# Designing a minibinder for a PilZ domain-containing protein

The target is a PilZ domain-containing protein from Oceanospirillaceae.

Target sequence: MVSNPVNQREHPRFQPRQTISCQDLDGRISGRVMNLSESGFMLMSNAPSDVNESLIFRLELPLTPPHQITITSETIWCQKSSYSDEYGIGIQITQIDDLAYAALRRFLGDTNQATAA

Starting binder: SKKIKKKLLKILKKFLKKNPDDPEFKAFIRELLGELEKNPEISFEEIVDKADDFADSNKAGPELHMAIFEAVERD

A model of the two together, with the target as the first chain:
Amino acid sequence: MVSNPVNQREHPRFQPRQTISCQDLDGRISGRVMNLSESGFMLMSNAPSDVNESLIFRLELPLTPPHQITITSETIWCQKSSYSDEYGIGIQITQIDDLAYAALRRFLGDTNQATAA
Amino acid sequence: SKKIKKKLLKILKKFLKKNPDDPEFKAFIRELLGELEKNPEISFEEIVDKADDFADSNKAGPELHMAIFEAVERD
């Protein structure tokens, strides 16, 4: 069932408590996920990506046990850090299979509910 | 915290001067400044999220977002 429209951001972004490593299948881009939602994420990477570039990423979700998912993405923006030789990359998820999507939603649900130690 | 809030105010004022001919950018920065100055319990994560969302639609947005993100995350 399609939910009611939301005018600003469709899916909230969450900052992971544990490092989520992220790398594309060709090994050119690797880094860590800085925020994550059902529809996209921000990556801090040692290499840039061009706007509109399509990439396949592997993400290591810190579930119990740890779970690697594969997603297809499009780069929305890329900005070099002022403090390091890293790049911030804004990424939209464009394709994700059912099992990977279920794992992603489980992770986000756990993160959203875990507000105290 | 007071330290992060002071950093964000400095960043926002710097960027406001940096882009004099972009009214959308100026309006967005003034919105963030207002939120920081009026709300002593403001969520810095909310400020970062707003800047992230803005970066999707404004050419100057990614640079602003990265500056805000790094101020909150690295301190």

Every structure and binding outcome here is computed, not measured.

## Helices 3 and 4 against the target's arginines and strands

In binder helix 3, D52 forms salt bridges with target R9 and R13 and hydrogen-bonds to N35, while D56 rests against target I76. Do D52K and D56M hurt binding?

Yes, predicted binding weakens, so the starting design remains the running best, the basis for each variant until one beats it. No reliable pose emerges, but a lysine facing arginines is plausibly repelled.

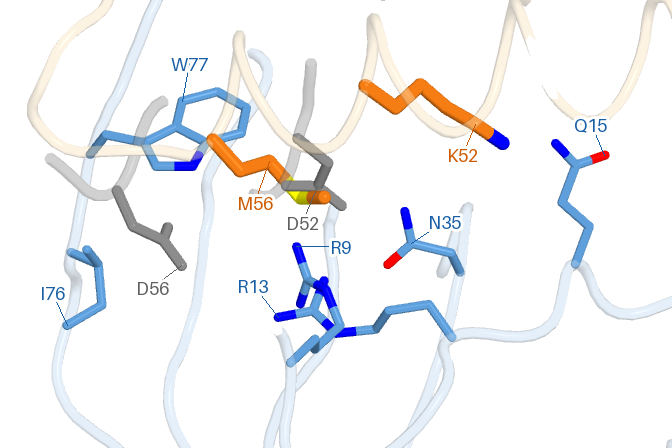
D52K and D56M, laid onto the earlier pose near target R9, R13, N35 and I76, with old side chains gray, new ones orange and target residues blue. Only one of the repeated predictions is pictured each time, with dashes for its possible hydrogen bonds; the text counts only contacts that most of the models share.

Binder D53 pairs with target R9. In helix 4, E63 touches target Q79, and M66 nestles among target M44, W77, Q79, S81 and G88. Does binding go down after D53A, E63R and M66T?

Yes, it is predicted to fall sharply. The variant cannot be placed confidently. Alanine forfeits a salt bridge and threonine lacks methionine's reach, so either could contribute.

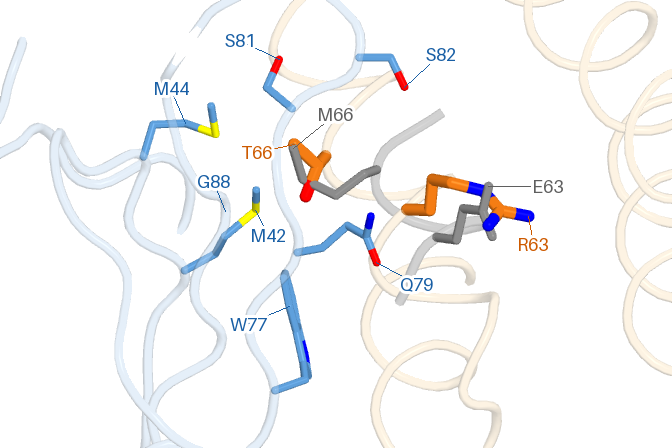
M66T and E63R near target M44, W77, Q79 and S81.

Binder D56 touches target I76, P62 lies against target W77 and Q79, and F69 covers target M34 and M42. How does binding shift, if at all, with D56E, P62F and F69K?

It shifts far downward in the prediction, with no trustworthy pose. Lysine probably suits the greasy methionines poorly, and phenylalanine may not fit proline's space.

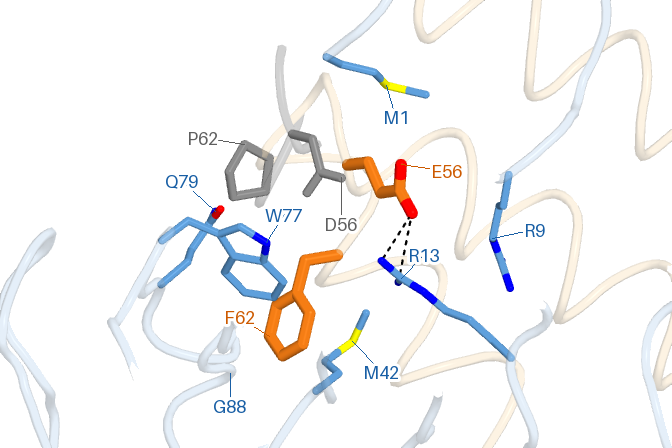
D56E and P62F near target R13, W77 and Q79.

Binder D52 engages target R9, R13 and N35, while E70 hydrogen-bonds to target S81 and leans on Y83. Do D52E and E70Q affect binding?

They seem to: modelled binding weakens. E52 keeps only target N35, and Q70 moves to target M44 and S84. The binder shifts, gaining polar contacts with target S82 and R32, but its A55 and H65 leave target W77 and its D56 leaves I76. That lost packing may outweigh the gains.

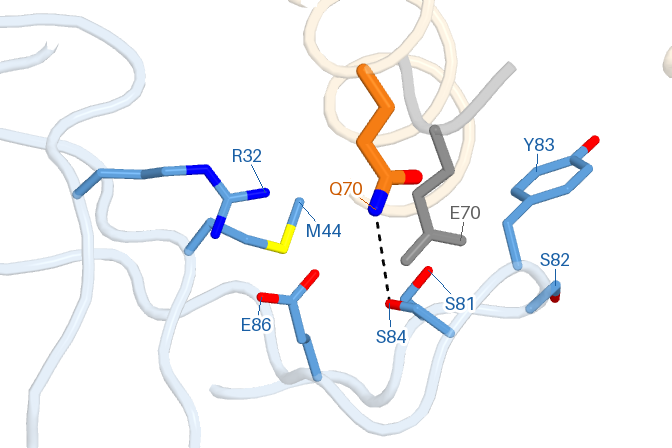
E70Q near target M44, S81, Y83 and S84.

Binder F69 sits on target M34 and M42, while E73, also in helix 4, has no lasting contact. Is the F69L, E73H variant an improvement over the running best?

No, it is a large predicted step backward. The pose is uncertain, but leucine may be a poor substitute for a broad ring, which pairs well with methionine sulfur.

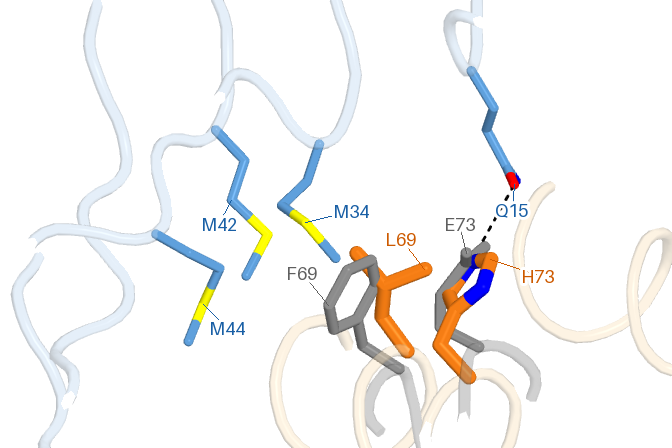
F69L and E73H near target M34, M42 and M44.

Along helix 4, F69 meets target M34 and M42, E70 meets target S81 and Y83, and R74 holds no steady contact. Do F69I, E70F and R74W make the association less stable?

Yes, much less stable by computation, and no dependable pose is found. Losing the ring at 69 and the hydrogen bond at 70 could both matter.

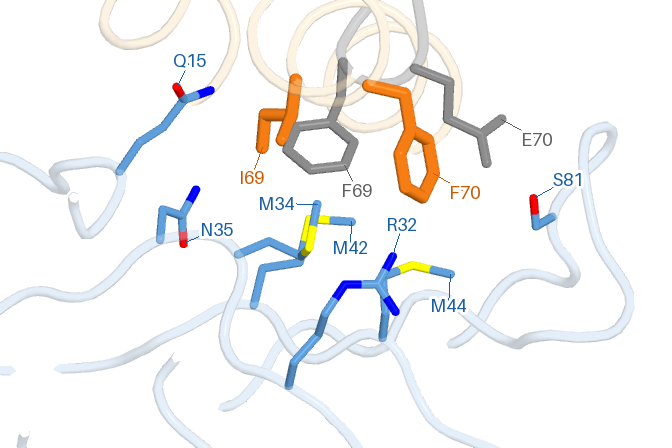
E70F and F69I near target M34, M42 and S81.

Binder D52 pairs with target R9 and R13 and bonds to N35, and E63 touches target Q79. Do D52Q and E63K hurt binding?

No, they help greatly in the prediction, and this variant becomes the running best. Q52 keeps the N35 bond and lies against target R13 and M42, while K63 still touches Q79. Binder D49 and D53 gain salt bridges with R13, and D49 adds a backbone hydrogen bond to it. A neutral amide may let R13 settle among the neighbouring acids, though the two edits' effects cannot be separated.

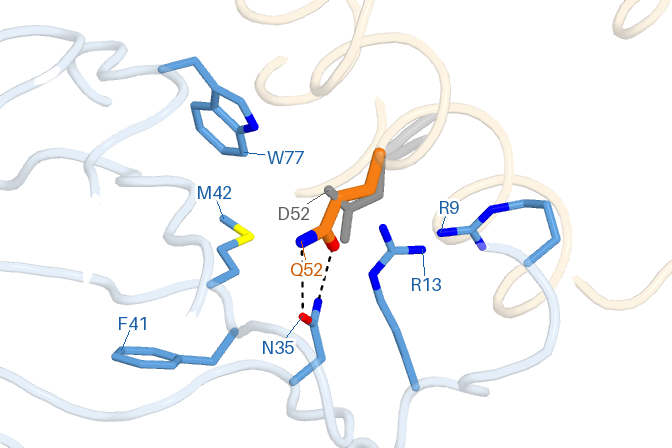
D52Q near target R9, R13, N35 and M42.

Binder D56 now forms a salt bridge with target R13 and a hydrogen bond to W77, and F69 still covers target M34 and M42. Does binding drop after D56N and F69V?

Yes, it is expected to drop. N56 keeps the W77 bond and touches target I76 but loses the salt bridge, and binder D49 loses its backbone bond to R13. V69 reaches both methionines, presumably covering less of them. Binder E73's new contacts with target R32 and M34 apparently do not compensate.

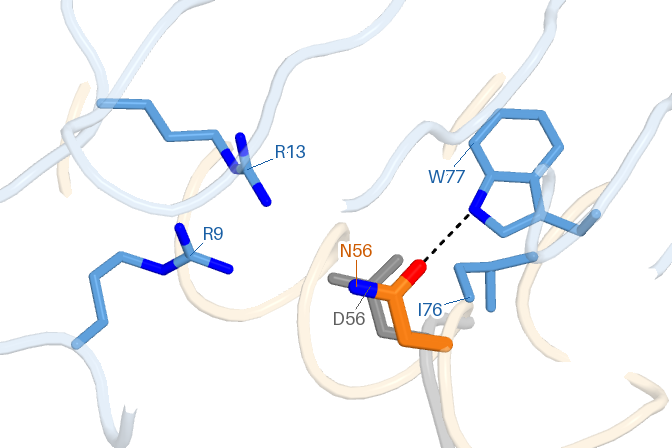
D56N near target R13, I76 and W77.

## The binder's loops and the face around target W77

Binder H65, in helix 4, rests on target W77. K59 in the preceding loop and A60 at the helix's start have no steady partners. Which way, if any, does binding shift with K59R, A60G and H65F?

Predicted binding shifts upward, and all three edits join the running best. F65 contacts target M42 as well as W77, while R59 and G60 remain unengaged. A nonpolar ring probably suits this patch better than histidine, although no variant tests that edit alone.

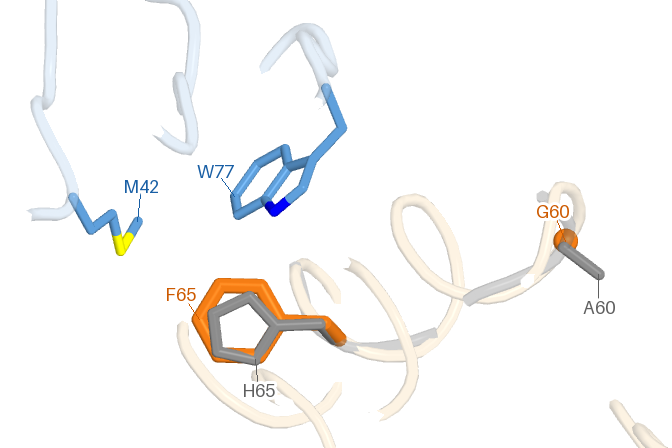
H65F and A60G with target M42 and W77.

P20 and D21 lie in a binder loop without lasting target contacts. Do P20K and D21G affect binding?

They don't appear to in the prediction, so neither is kept. The new residues also stay clear of the target, which likely explains the tolerance.

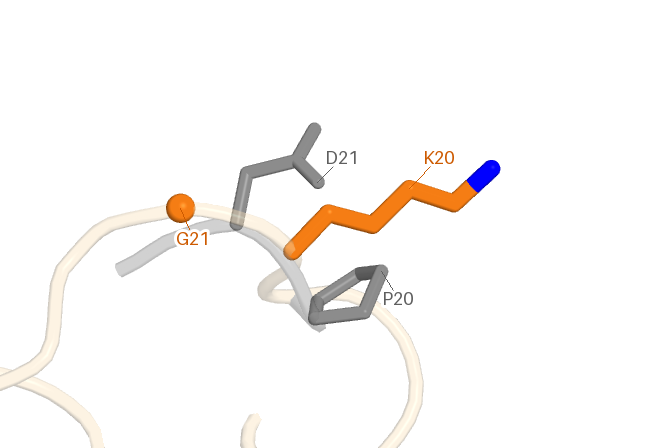
P20K and D21G, with no target residue close enough to draw.

## Helix 3 along target R9, R13 and Q15

Binder E45 grazes target Q15, D53 pairs with target R9 and R13, and D56 engages target R13 and W77. Do E45R, D53Y and D56E improve on the running best?

No, they are a modelled step backward. R45 hydrogen-bonds to Q15 and E56 keeps its salt bridge, but Y53 only brushes target E10. Binder D49 and Q52 also lose their hold on R13, suggesting that the acidic cluster matters more than the Q15 bond.

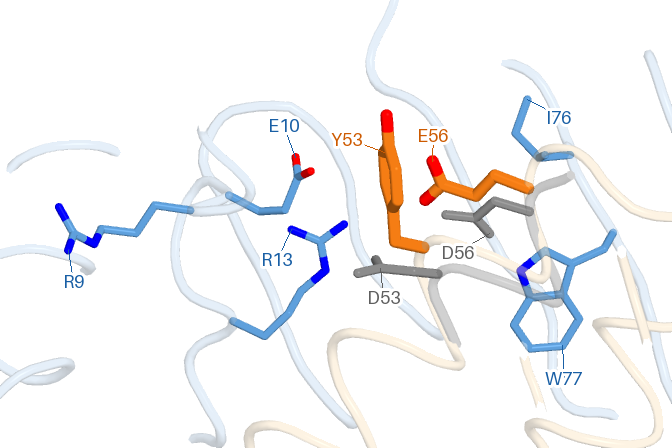
D56E and D53Y near target R9, E10, R13 and W77.

Binder D49 holds target R13 through a salt bridge and a backbone hydrogen bond, and D53 pairs with both target R9 and R13. Do D49Y and D53W destabilize the association?

Yes, it is computed to be far less stable. Y49 merely lies against R13, and W53 finds no steady partner. Aromatic bulk apparently cannot replace negative charge here.

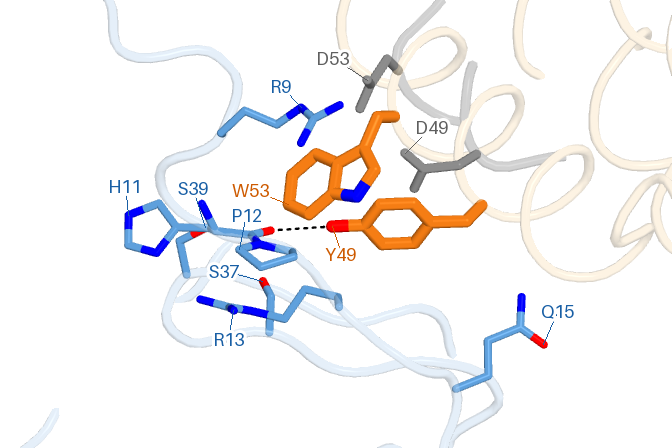
D53W and D49Y near target R9 and R13.

Binder N39 sits in a loop with no regular contact, and E45 only skims target Q15. Do N39D and E45Q hurt binding?

No, predicted binding is essentially unchanged, and the running best stands. D39 stays unengaged and Q45 hydrogen-bonds to Q15, while binder D49 loses its salt bridge with target R13. The gain and loss may cancel.

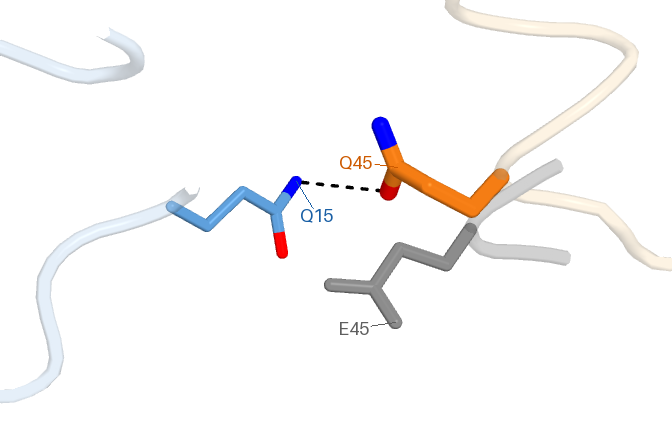
E45Q beside target Q15.

## Helix 4 and the binder's periphery

Binder E45 brushes target Q15, P62 rests on target W77, and M66 sits among target M44, W77, Q79, S81 and G88. Does binding go down after E45K, P62V and M66K?

Yes, steeply in the prediction. No credible pose is available, but burying lysine's charge in methionine's place is a likely cost.

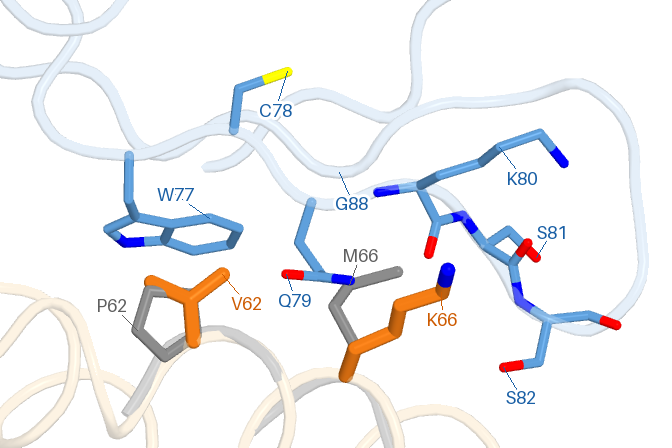
M66K and P62V, laid onto the earlier pose near target W77, Q79, S81 and G88.

In helix 4, F65 lies against target M42 and W77, and R74 against target Y83. How does binding respond to F65Y and R74K?

Computed binding shifts downward. Both residues keep their partners, Y65 adds a hydrogen bond to target N35, and binder Q52 adds one to target R13. These contacts do not explain the decline, though a partly buried hydroxyl can be costly.

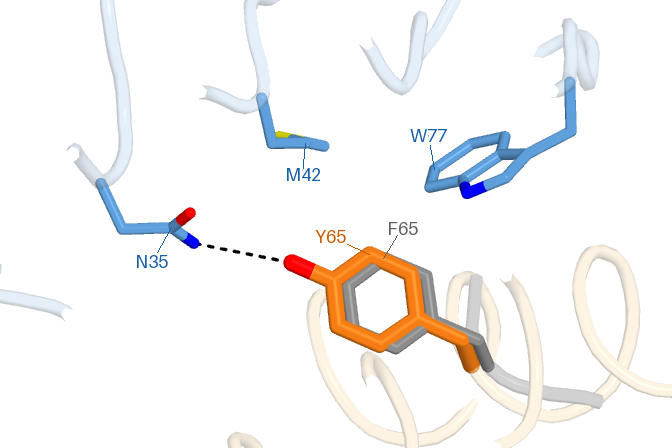
F65Y near target N35, M42 and W77.

Binder K18, in helix 1, has no steady contact, and E45 is just within reach of target Q15. Do K18E and E45Q affect binding?

Apparently not: predicted binding stays level, and the edits are dropped. E18 remains unengaged, while Q45 touches and hydrogen-bonds to Q15. That bond seems worth little, perhaps because water competes for it.

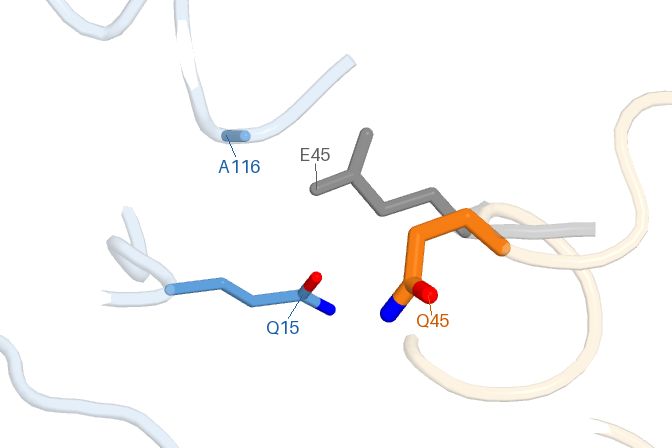
E45Q with target Q15 and A116.

Binder A55 touches target W77. E70 hydrogen-bonds to target S81 and the S82 backbone and, like binder R74, leans on target Y83. Is the A55S, E70D, R74F variant an improvement?

No, it is predicted to be a step back. All these contacts survive, and D70 adds another bond to S82, so they offer no clear explanation. Serine may suit the tryptophan face less well than alanine.

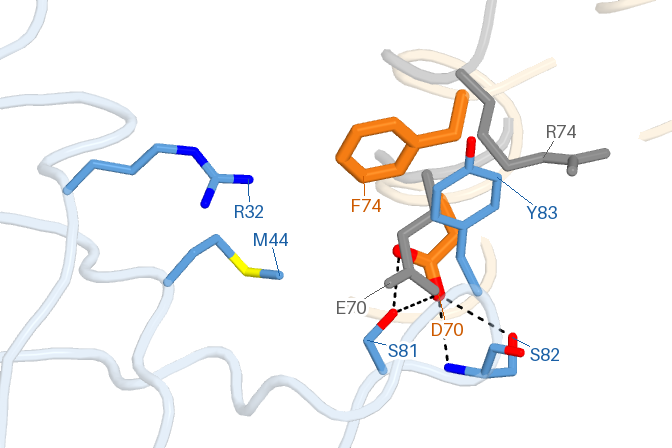
E70D and R74F near target S81, S82 and Y83.

E35 and K38, in binder helix 2, make no sustained target contact. Do E35A and K38N make the association less stable?

No, modelled stability is about the same, and the running best stays. Neither replacement engages the target, so this surface probably contributes little.

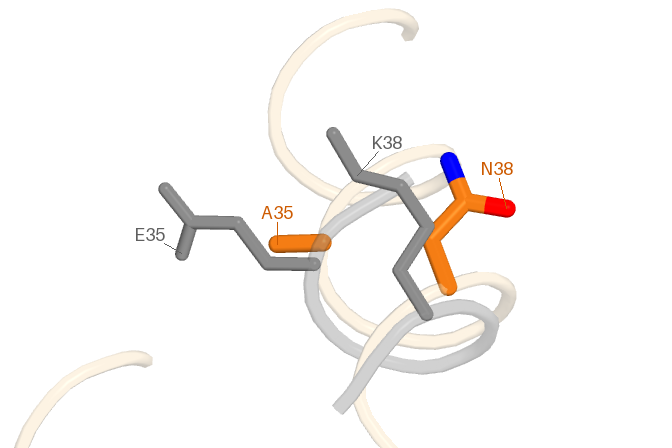
E35A and K38N, with no target residue near enough to show.

Binder Q52 lies against target R13 and hydrogen-bonds to N35, while R74 touches target Y83. Do Q52F and R74M hurt binding?

Yes, predicted binding suffers badly. F52 contacts target R13, M42 and W77 but cannot make the N35 bond, and M74 only grazes target R32. Binder D49 loses its backbone bond to R13, and D56 its salt bridge, so the ring may be disrupting that polar network.

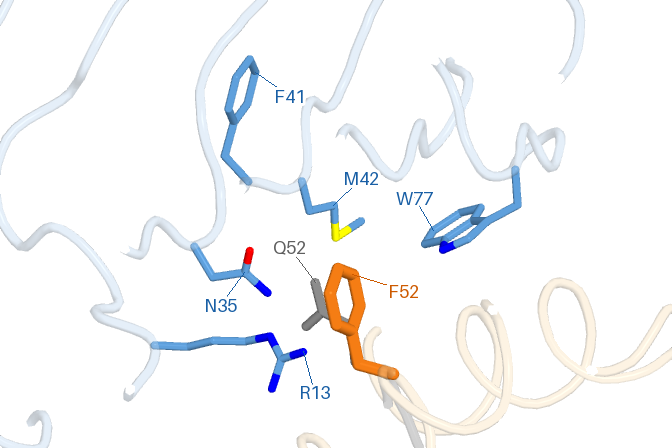
Q52F near target R13, N35, M42 and W77.

## What the target wants from a binder

The best design overall carries D52Q, K59R, A60G, E63K and H65F. It has a confidently modelled interface and is predicted to bind far better than the start.

Final binder: SKKIKKKLLKILKKFLKKNPDDPEFKAFIRELLGELEKNPEISFEEIVDKAQDFADSNRGGPKLFMAIFEAVERD

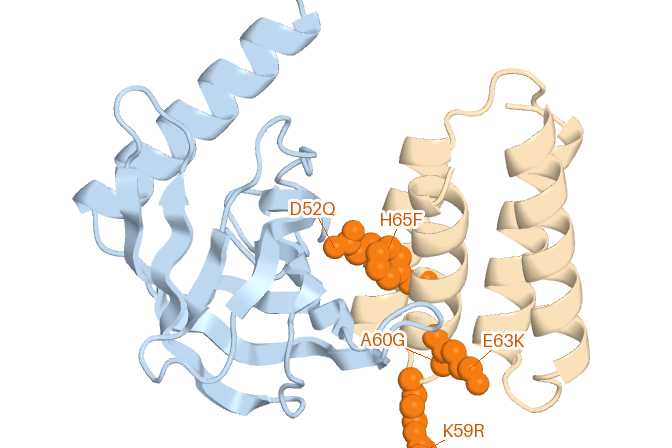
The final complex, with the target pale blue, the binder pale orange and side chains that differ from the start as orange spheres.

Edits always came in groups, so preferences at single positions are inferences. On helix 3, the predictions favor aspartates at binder 49, 53 and 56 around target R9 and R13. They also favor glutamine at 52, a neutral side chain that still hydrogen-bonds to target N35.

Against target M34, M42, M44 and W77, they favor nonpolar binder residues: small A55 and P62, flexible M66, and the rings of F65 and F69. Alongside, binder K63 meets target Q79, E70 bonds to target S81 and S82, and R74 rests on target Y83.

The predictions argue against aromatics at binder 49, 52 or 53, lysine at 66 or 69, and smaller aliphatic residues at 69. An extra hydrogen bond from 45 or 65 brings no predicted gain, and neither do the edits tried at 18, 20, 21, 35, 38 and 39, away from the interface.